# Fitting a helical minibinder to the loops of a YD repeat-containing protein

The site on this YD repeat-containing protein from Chromatiaceae posed a mixed chemical problem. Its loops presented acidic side chains and backbone groups that needed polar partners, alongside tryptophan, tyrosine, leucine and proline surfaces suited to nonpolar packing. A 91-residue minibinder had to meet both demands from two helices. Every structure and binding outcome described here was predicted by computation, and none came from an experiment.

Target sequence: MRLTRLDTGAALDLPDDLYWEDEHARTGVRQSITPSLTGAALIQVATLQYRALTLRPWAEDAAWIDRAQLDTLSAWAALPDLEMTLERHGHAHQVRWRYDSDGRAILAEPVLYAADQTPYWRVSLMLLVV

Starting binder: SLKAYLRQLIRELKKERDRLYAILPKIVPAKQRLNARKVKVEEEGPSKKNKKEIKRLNKRIAHARKKIMIVDELAQIVINEILIAEAKLAA

In silico complex, binder last:
């Protein structure tokens, strides 16, 4: 699995044991149902122009990246409006970082304990397919 | 001279720590590919063939995990020795 930034062409290999958690959970359709004053249903639907792409570890010991890879991902996530191509399972997706309310797009947990360094991190990546 | 000895010891211990952690790039990507293959087999659904393949993959993953654990345990011992030597140097 590979992530490539479109502005420079720089690429990063991602762990192959990340999975798209919400691949089938969100169809890209939003619906609102509102009752009228007479009790009839007012139904509004829309098709979204984007989809969530949340990459998560497949298991507790999956999706480990080293510190250099984590530093690179963090630097990319700090760039506003960065567009990237995600190559996964023979398909290419045009993606951007998706940030939560605290501005986080990357969740990283240390997986090997070292007093003076943490050589590997288990990661989850929050992206949007655009 | 004690301080010179401790500085040399700390240098050698840091080299050993770095050597141990340099083993992990040889193992971790292979384990991650085994995990990814296991997911693909599970997505194909249950069959006698697929259950055998998952059992083989679980053995290979467990072997790789054991190697990673051994390397990490050895690195922790070395790191503790670094901390002890650094404390003696500061005293």
């Amino acid at each position: 699995m590979r992530l490539t930034r479109l502005d420079t062409g720089a690429a990063l290999d991602l762990p192959d044991d990340l999975y798209w958690e919400d691949e089938h959970a969100r169809t890209g359709v939003r619906q609102s149902i509102t009752p009228s004053l007479t009790g009839a249903a007012l139904i509004q639907v829309a098709t979204l122009q984007y989809r969530a792409l949340t990459l998560r570890p497949w298991a507790e010991d999956a999706a480990w990246i080293d510190r250099a890879q984590l530093d690179t991902l963090s630097a990319w996530a700090a760039l506003p409006d960065l567009e990237m191509t995600l190559e996964r399972h023979g398909h290419a997706h045009q993606v951007r970082w998706r940030y939560d309310s605290d501005g986080r797009a990357i969740l990283a947990e240390p997986v090997l304990y070292a007093a003076d360094q943490t050589p590997y991190w288990r990661v989850s990546l929050m992206l949007l397919v655009v | 001279s004690l301080k010179a000895y401790l500085r040399q010891l700390i240098r050698e211990l840091k080299k050993e720590r770095d050597r141990l952690y340099a083993i992990l790039p040889k193992i971790v990507p292979a384990k991650q590919r085994l995990n990814a293959r296991k997911v693909k087999v599970e997505e194909e659904g249950p069959s006698k063939k697929n259950k055998k393949e998952i059992k083989r993959l679980n053995k290979r993953i467990a072997h790789a995990r054991k190697k990673i654990m051994i390397v990490d345990e050895l690195a922790q011992i070395v790191i503790n020795e670094i901390l002890i030597a650094e404390a003696k140097l500061a005293a």

At the start, binder helix 1 ran from target Asp116 past Tyr120 and Trp64 to Trp58, while helix 2 met target Asp61, Trp64 and the stretch from Leu112 to Ala114. Each variant was made from, and compared with, the baseline, meaning the best design up to that point.

## Y21F

Y21F, in helix 1, was predicted to be neutral and was not kept. Without its hydroxyl, the binder's ring still lay against target Gln117 but exchanged Pro119 for Ala114. A few contacts formed elsewhere, with no net benefit.

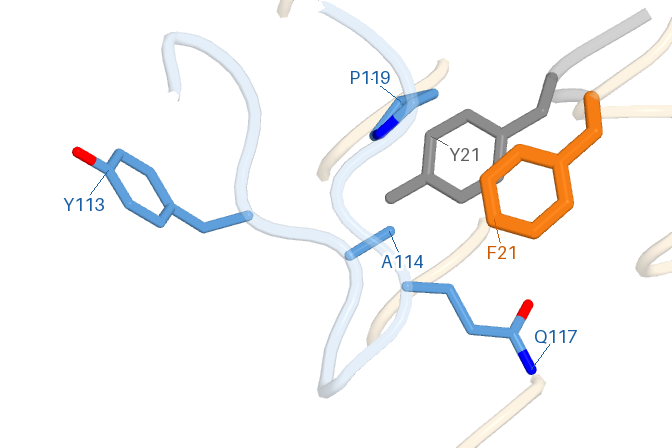
Y21F beside target Tyr113, Ala114, Gln117 and Pro119, with the old side chain gray, the new one orange and target residues blue. Only one of the repeated predictions is pictured each time, with dashes for its possible hydrogen bonds; the text goes by what most predictions agree on, which may be fewer bonds.

## V39N

With V39N, farther along helix 1, predicted affinity stayed about level, and the baseline stood. Valine and the more polar asparagine both rested on target Trp58, suggesting that this contact did not require a hydrophobic residue.

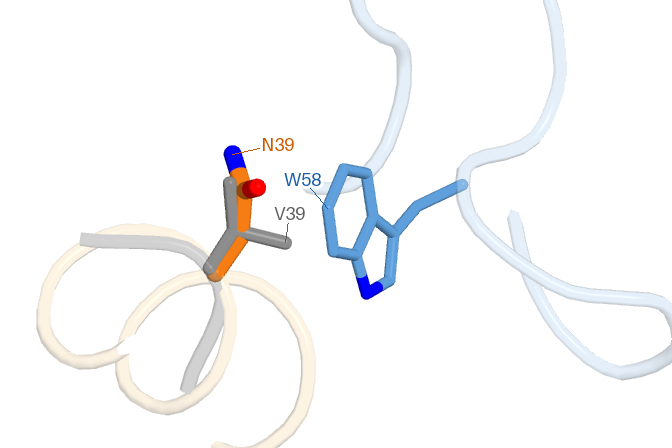
V39N beside target Trp58.

## P25F

P25F improved the modelled interface greatly and became the baseline. Binder Pro25, in helix 1, had only grazed target Tyr120, whereas phenylalanine lay against both Pro119 and Tyr120. Aromatic rings pair well with proline and tyrosine, and removing a proline may also have steadied the helix.

The binder shifted as well. Its Tyr21 gained packing and a backbone hydrogen bond with target Leu112, and its Gln32 moved from target Asp17 to Pro15. Binder Leu24 loosened from target Tyr120, and binder Asn35 lost its hydrogen bond to target Asp17.

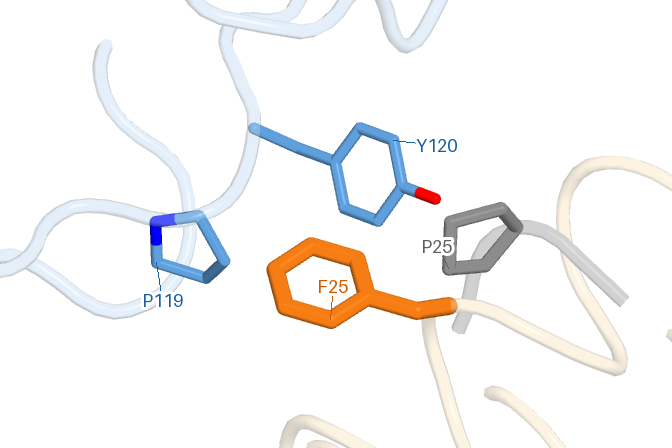
P25F beside target Pro119 and Tyr120.

## F25M/A36M

Predicted affinity fell sharply with the helix 1 pair F25M/A36M, which was discarded. The binder could no longer be placed reliably. Flexible methionine may have replaced the ring poorly against target Pro119 and Tyr120, but added bulk near target Asp16 could also have been responsible.

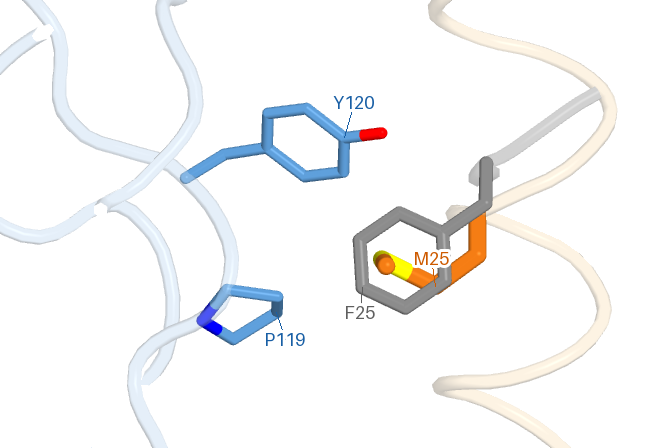
F25M beside target Pro119 and Tyr120.

## Y21H/P29F

Y21H/P29F, also in helix 1, was predicted to be strongly deleterious and was dropped. Binder Tyr21 had contacted target Leu112, Gln117 and Pro119, hydrogen bonding to the backbone of the first two; histidine retained only the Leu112 packing. Binder Pro29 had skimmed target Tyr120, and Phe29 found no lasting partner. The binder also moved, losing contacts with target Asp61 and Tyr120, and neither mutation could be blamed alone.

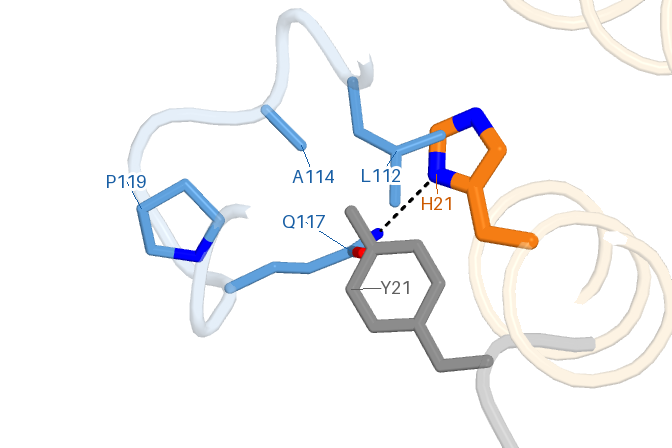
Y21H among target Leu112, Ala114, Gln117 and Pro119.

## Y21R

Under Y21R the modelled interface deteriorated severely, so tyrosine stayed. No dependable binding arrangement emerged. A flexible, charged arginine probably could not reproduce the ring's fit among target Leu112, Gln117 and Pro119.

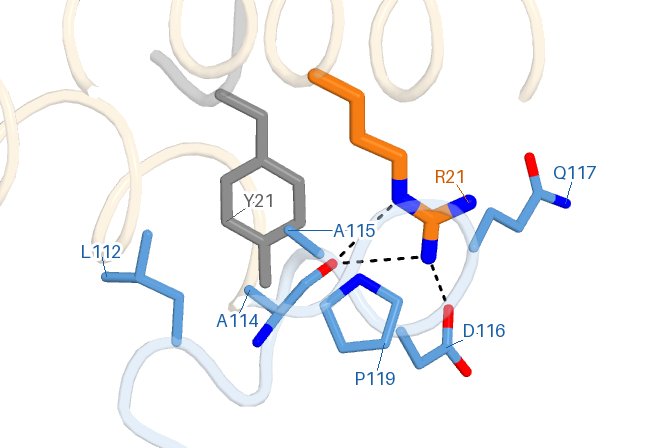
Y21R with target Leu112, Ala114, Ala115, Asp116, Gln117 and Pro119.

## R17K/V28A

R17K/V28A lowered predicted affinity steeply and was set aside. In helix 1, binder Arg17 had formed a salt bridge with target Asp116 and a hydrogen bond with Gln117, while binder Val28 had rested on target Trp64 and Tyr120. Lysine offers fewer hydrogen bonds and alanine less nonpolar surface, so either loss might have mattered, but the variant's placement was too uncertain to tell.

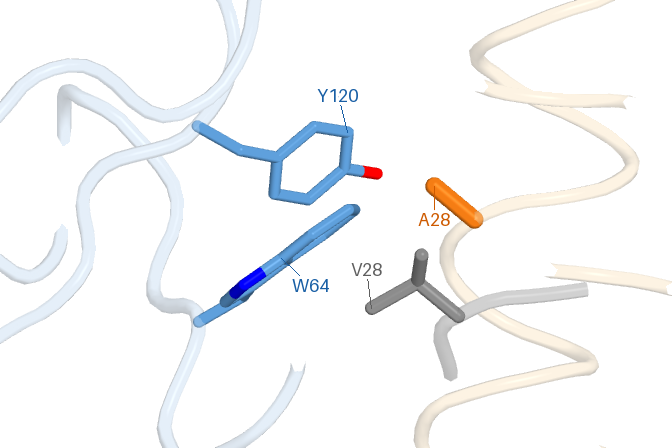
V28A beside target Trp64 and Tyr120.

## A36L

The helix 1 mutation A36L was predicted to be highly deleterious and was not retained. Binder Ala36 had lightly brushed target Asp16; leucine made no persistent contact, and the binder changed position. The larger side chain perhaps did not fit the earlier arrangement, though the contacts did not establish this.

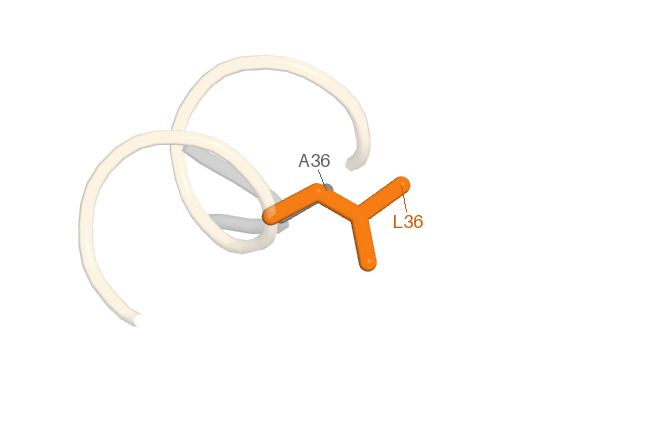
A36L with the old binder overlaid on the new pose and no target residue near enough to draw.

## K31F/Q76W

The modelled interface deteriorated greatly with K31F/Q76W, leaving the baseline in place. Binder Lys31, in helix 1, had formed salt bridges with target Asp17 and Asp61 and a hydrogen bond to the Asp61 backbone, none of which a phenylalanine side chain can make. Tryptophan meanwhile added bulk to helix 2 near target Leu112. No reliable complex was obtained, and the two effects could not be separated.

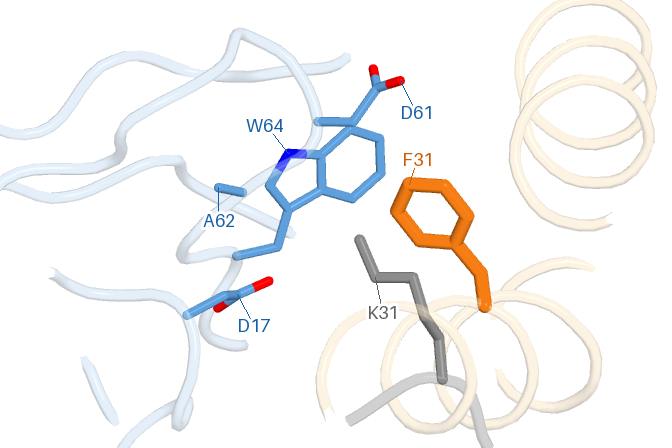
K31F among target Asp17, Asp61, Ala62 and Trp64.

## N35R

Predicted affinity fell a long way with N35R, in helix 1, and the mutation was rejected. Asparagine had made only glancing contacts, whereas arginine formed salt bridges with target Asp17 and Asp61. However, the binder shifted, and its Tyr21 lost hold of target Leu112 and Pro119. Attractive local charge pairing apparently came at the expense of the fit elsewhere.

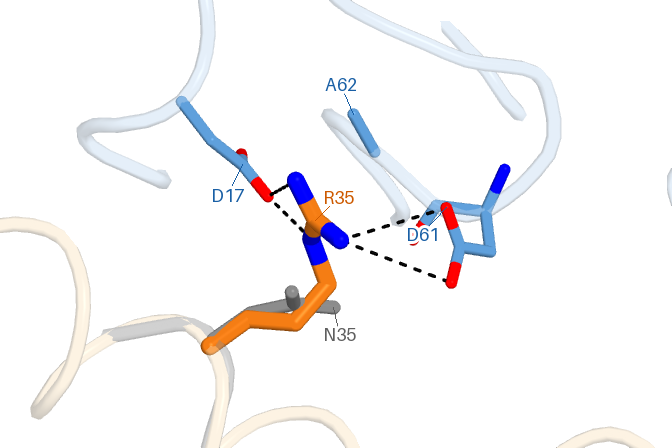
N35R near target Asp17, Asp61 and Ala62, with the old binder overlaid on the new pose.

## F25V/Q32A

F25V/Q32A was predicted to be very deleterious and went no further. Neither shortened helix 1 side chain held a stable contact. Binder position 25 lost target Pro119 and Tyr120, and position 32 lost target Pro15 and a hydrogen bond to the Trp64 backbone. Together these losses may explain why the binder moved and its Arg17 parted from target Asp116.

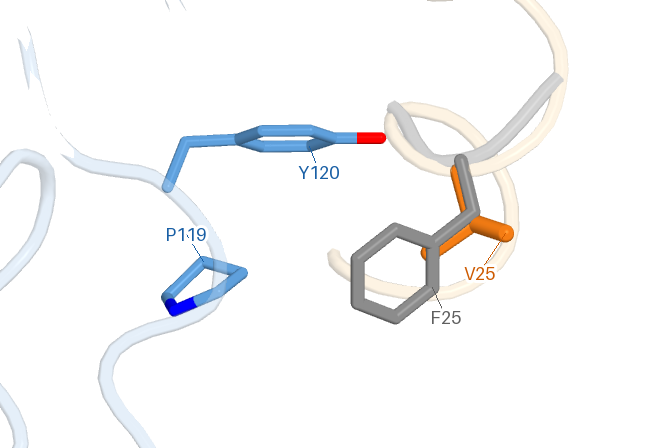
F25V beside target Pro119 and Tyr120.

## L24A/D72P

With L24A/D72P, one mutation in each helix, the modelled interface deteriorated markedly, and neither was kept. Binder Ala24 touched target Tyr120, and binder Pro72 met target Leu112 as aspartate had, so the contacts offered little explanation. Proline lacks a backbone amide hydrogen and may have disrupted helix 2, but it was not tested alone.

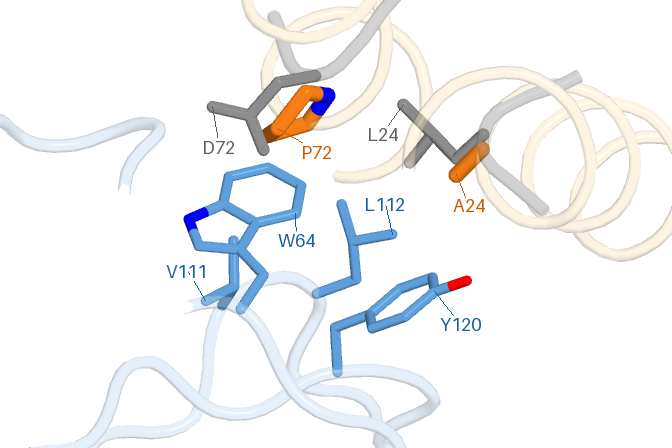
L24A/D72P with target Trp64, Val111, Leu112 and Tyr120.

## F25G

F25G caused a large fall in predicted affinity, so phenylalanine remained. Glycine lost target Pro119 and scarcely reached Tyr120. This suggested that the earlier gain involved the ring's packing and not merely the removal of proline, although glycine also tends to destabilize helices.

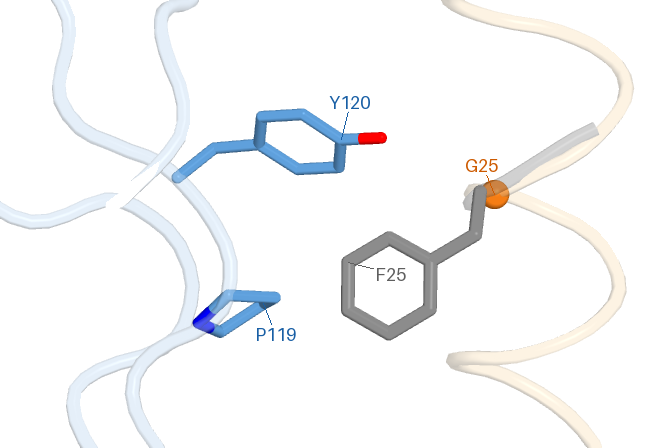
F25G beside target Pro119 and Tyr120.

## Q76V

In helix 2, Q76V was predicted to be severely deleterious and was discarded. Binder Gln76 had only a marginal contact with target Leu112, which did not explain why the variant lacked a credible placement. Valine's modest helix propensity was one possible cause.

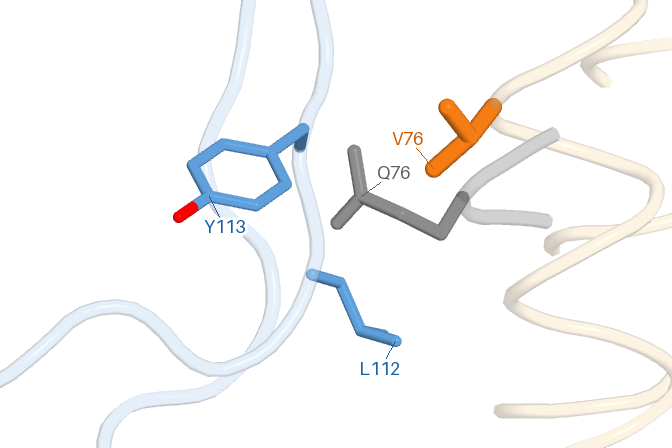
Q76V beside target Leu112 and Tyr113.

## F25P/Q32N

Predicted affinity fell heavily with F25P/Q32N, and the baseline held. The variant had no trustworthy orientation on the target. Restoring proline removed the ring that had met target Pro119 and Tyr120, while asparagine, one carbon shorter than glutamine, may have been unable to reach the target Trp64 backbone.

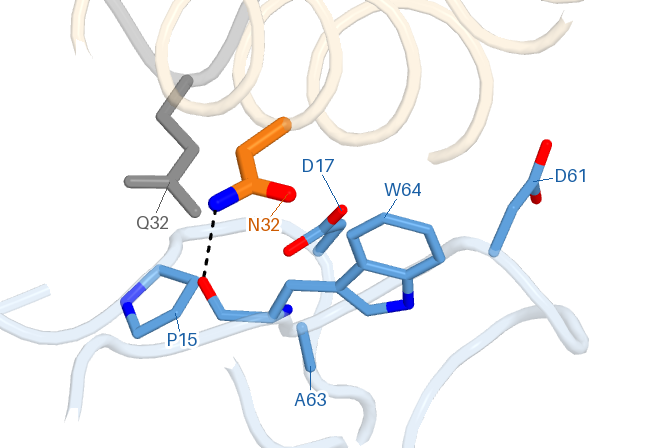
Q32N among target Pro15, Asp17, Asp61, Ala63 and Trp64.

## F25Y/D72A

Predicted affinity rose with F25Y/D72A, and both mutations entered the baseline. Binder Tyr25 preserved the aromatic packing with target Pro119 and Tyr120. In helix 2, Asp72 had lain against target Leu112, whereas Ala72 only skirted it and target Trp64.

Binder Met69 and Ile79 gained contacts with target Asp61 and Ala115, respectively. Binder Gln76 hydrogen bonded to the target Tyr113 backbone, while binder Tyr21 lost its bond to target Leu112. Replacing a charge beside nonpolar surface with helix-favoring alanine may have helped, but neither mutation was isolated.

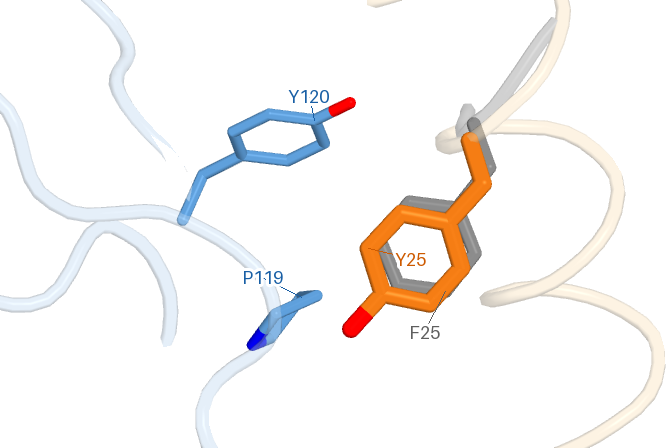
F25Y beside target Pro119 and Tyr120.

## R65N

R65N, in helix 2, was predicted to be neutral and was not adopted. Asparagine still touched target Asp61, but the salt bridges to it from binder positions 65 and 31 both disappeared. New packing between binder Met69 and target Trp64 may have compensated, or those bridges contributed little.

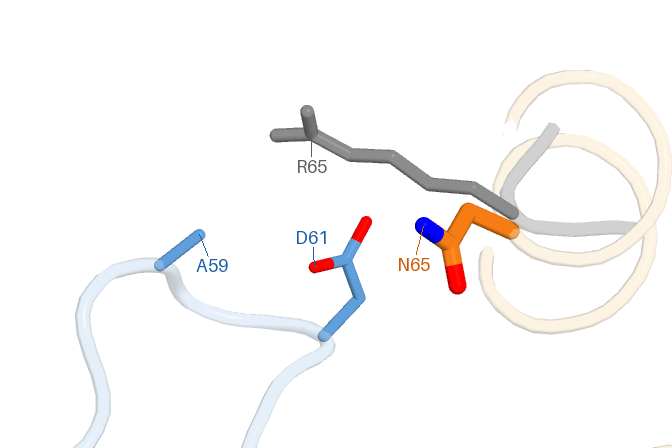
R65N beside target Ala59 and Asp61.

## The resulting design

The best design came from the F25Y/D72A variant and differed from the start by P25Y/D72A. Its predicted affinity was far higher, and its interface was modelled with confidence.

Final binder: SLKAYLRQLIRELKKERDRLYAILYKIVPAKQRLNARKVKVEEEGPSKKNKKEIKRLNKRIAHARKKIMIVAELAQIVINEILIAEAKLAA

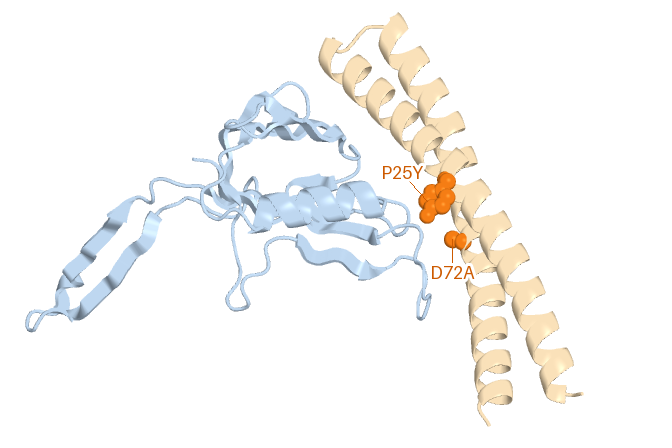
The final complex, with the target pale blue, the binder pale orange and side chains that differ from the start as orange spheres.

## What this target wants from a binder

The predictions favored an aromatic residue, phenylalanine or tyrosine, at binder position 25 against target Pro119 and Tyr120. They also favored tyrosine at position 21 among target Leu112, Gln117 and Pro119, although phenylalanine was tolerated in the starting design. Nonpolar support came from binder Val28 and Ile68 on target Trp64, and from binder Ala75 and Ile79 on target Leu112.

The preferred models retained binder Lys31 between target Asp17 and Asp61, with binder Gln32 and Gln76 bonding to the target backbone, though positions 28, 31 and 32 were only tested in paired mutations. Alanine at binder position 72 was favored together with Tyr25, and positions 39 and 65 tolerated asparagine.

On the binder, the predictions argued against nonaromatic residues at 25, arginine at 21 or 35, leucine at 36, valine at 76 and, less certainly, proline at 72. Overall, they favored preserving the aromatic packing over adding salt bridges that displaced it.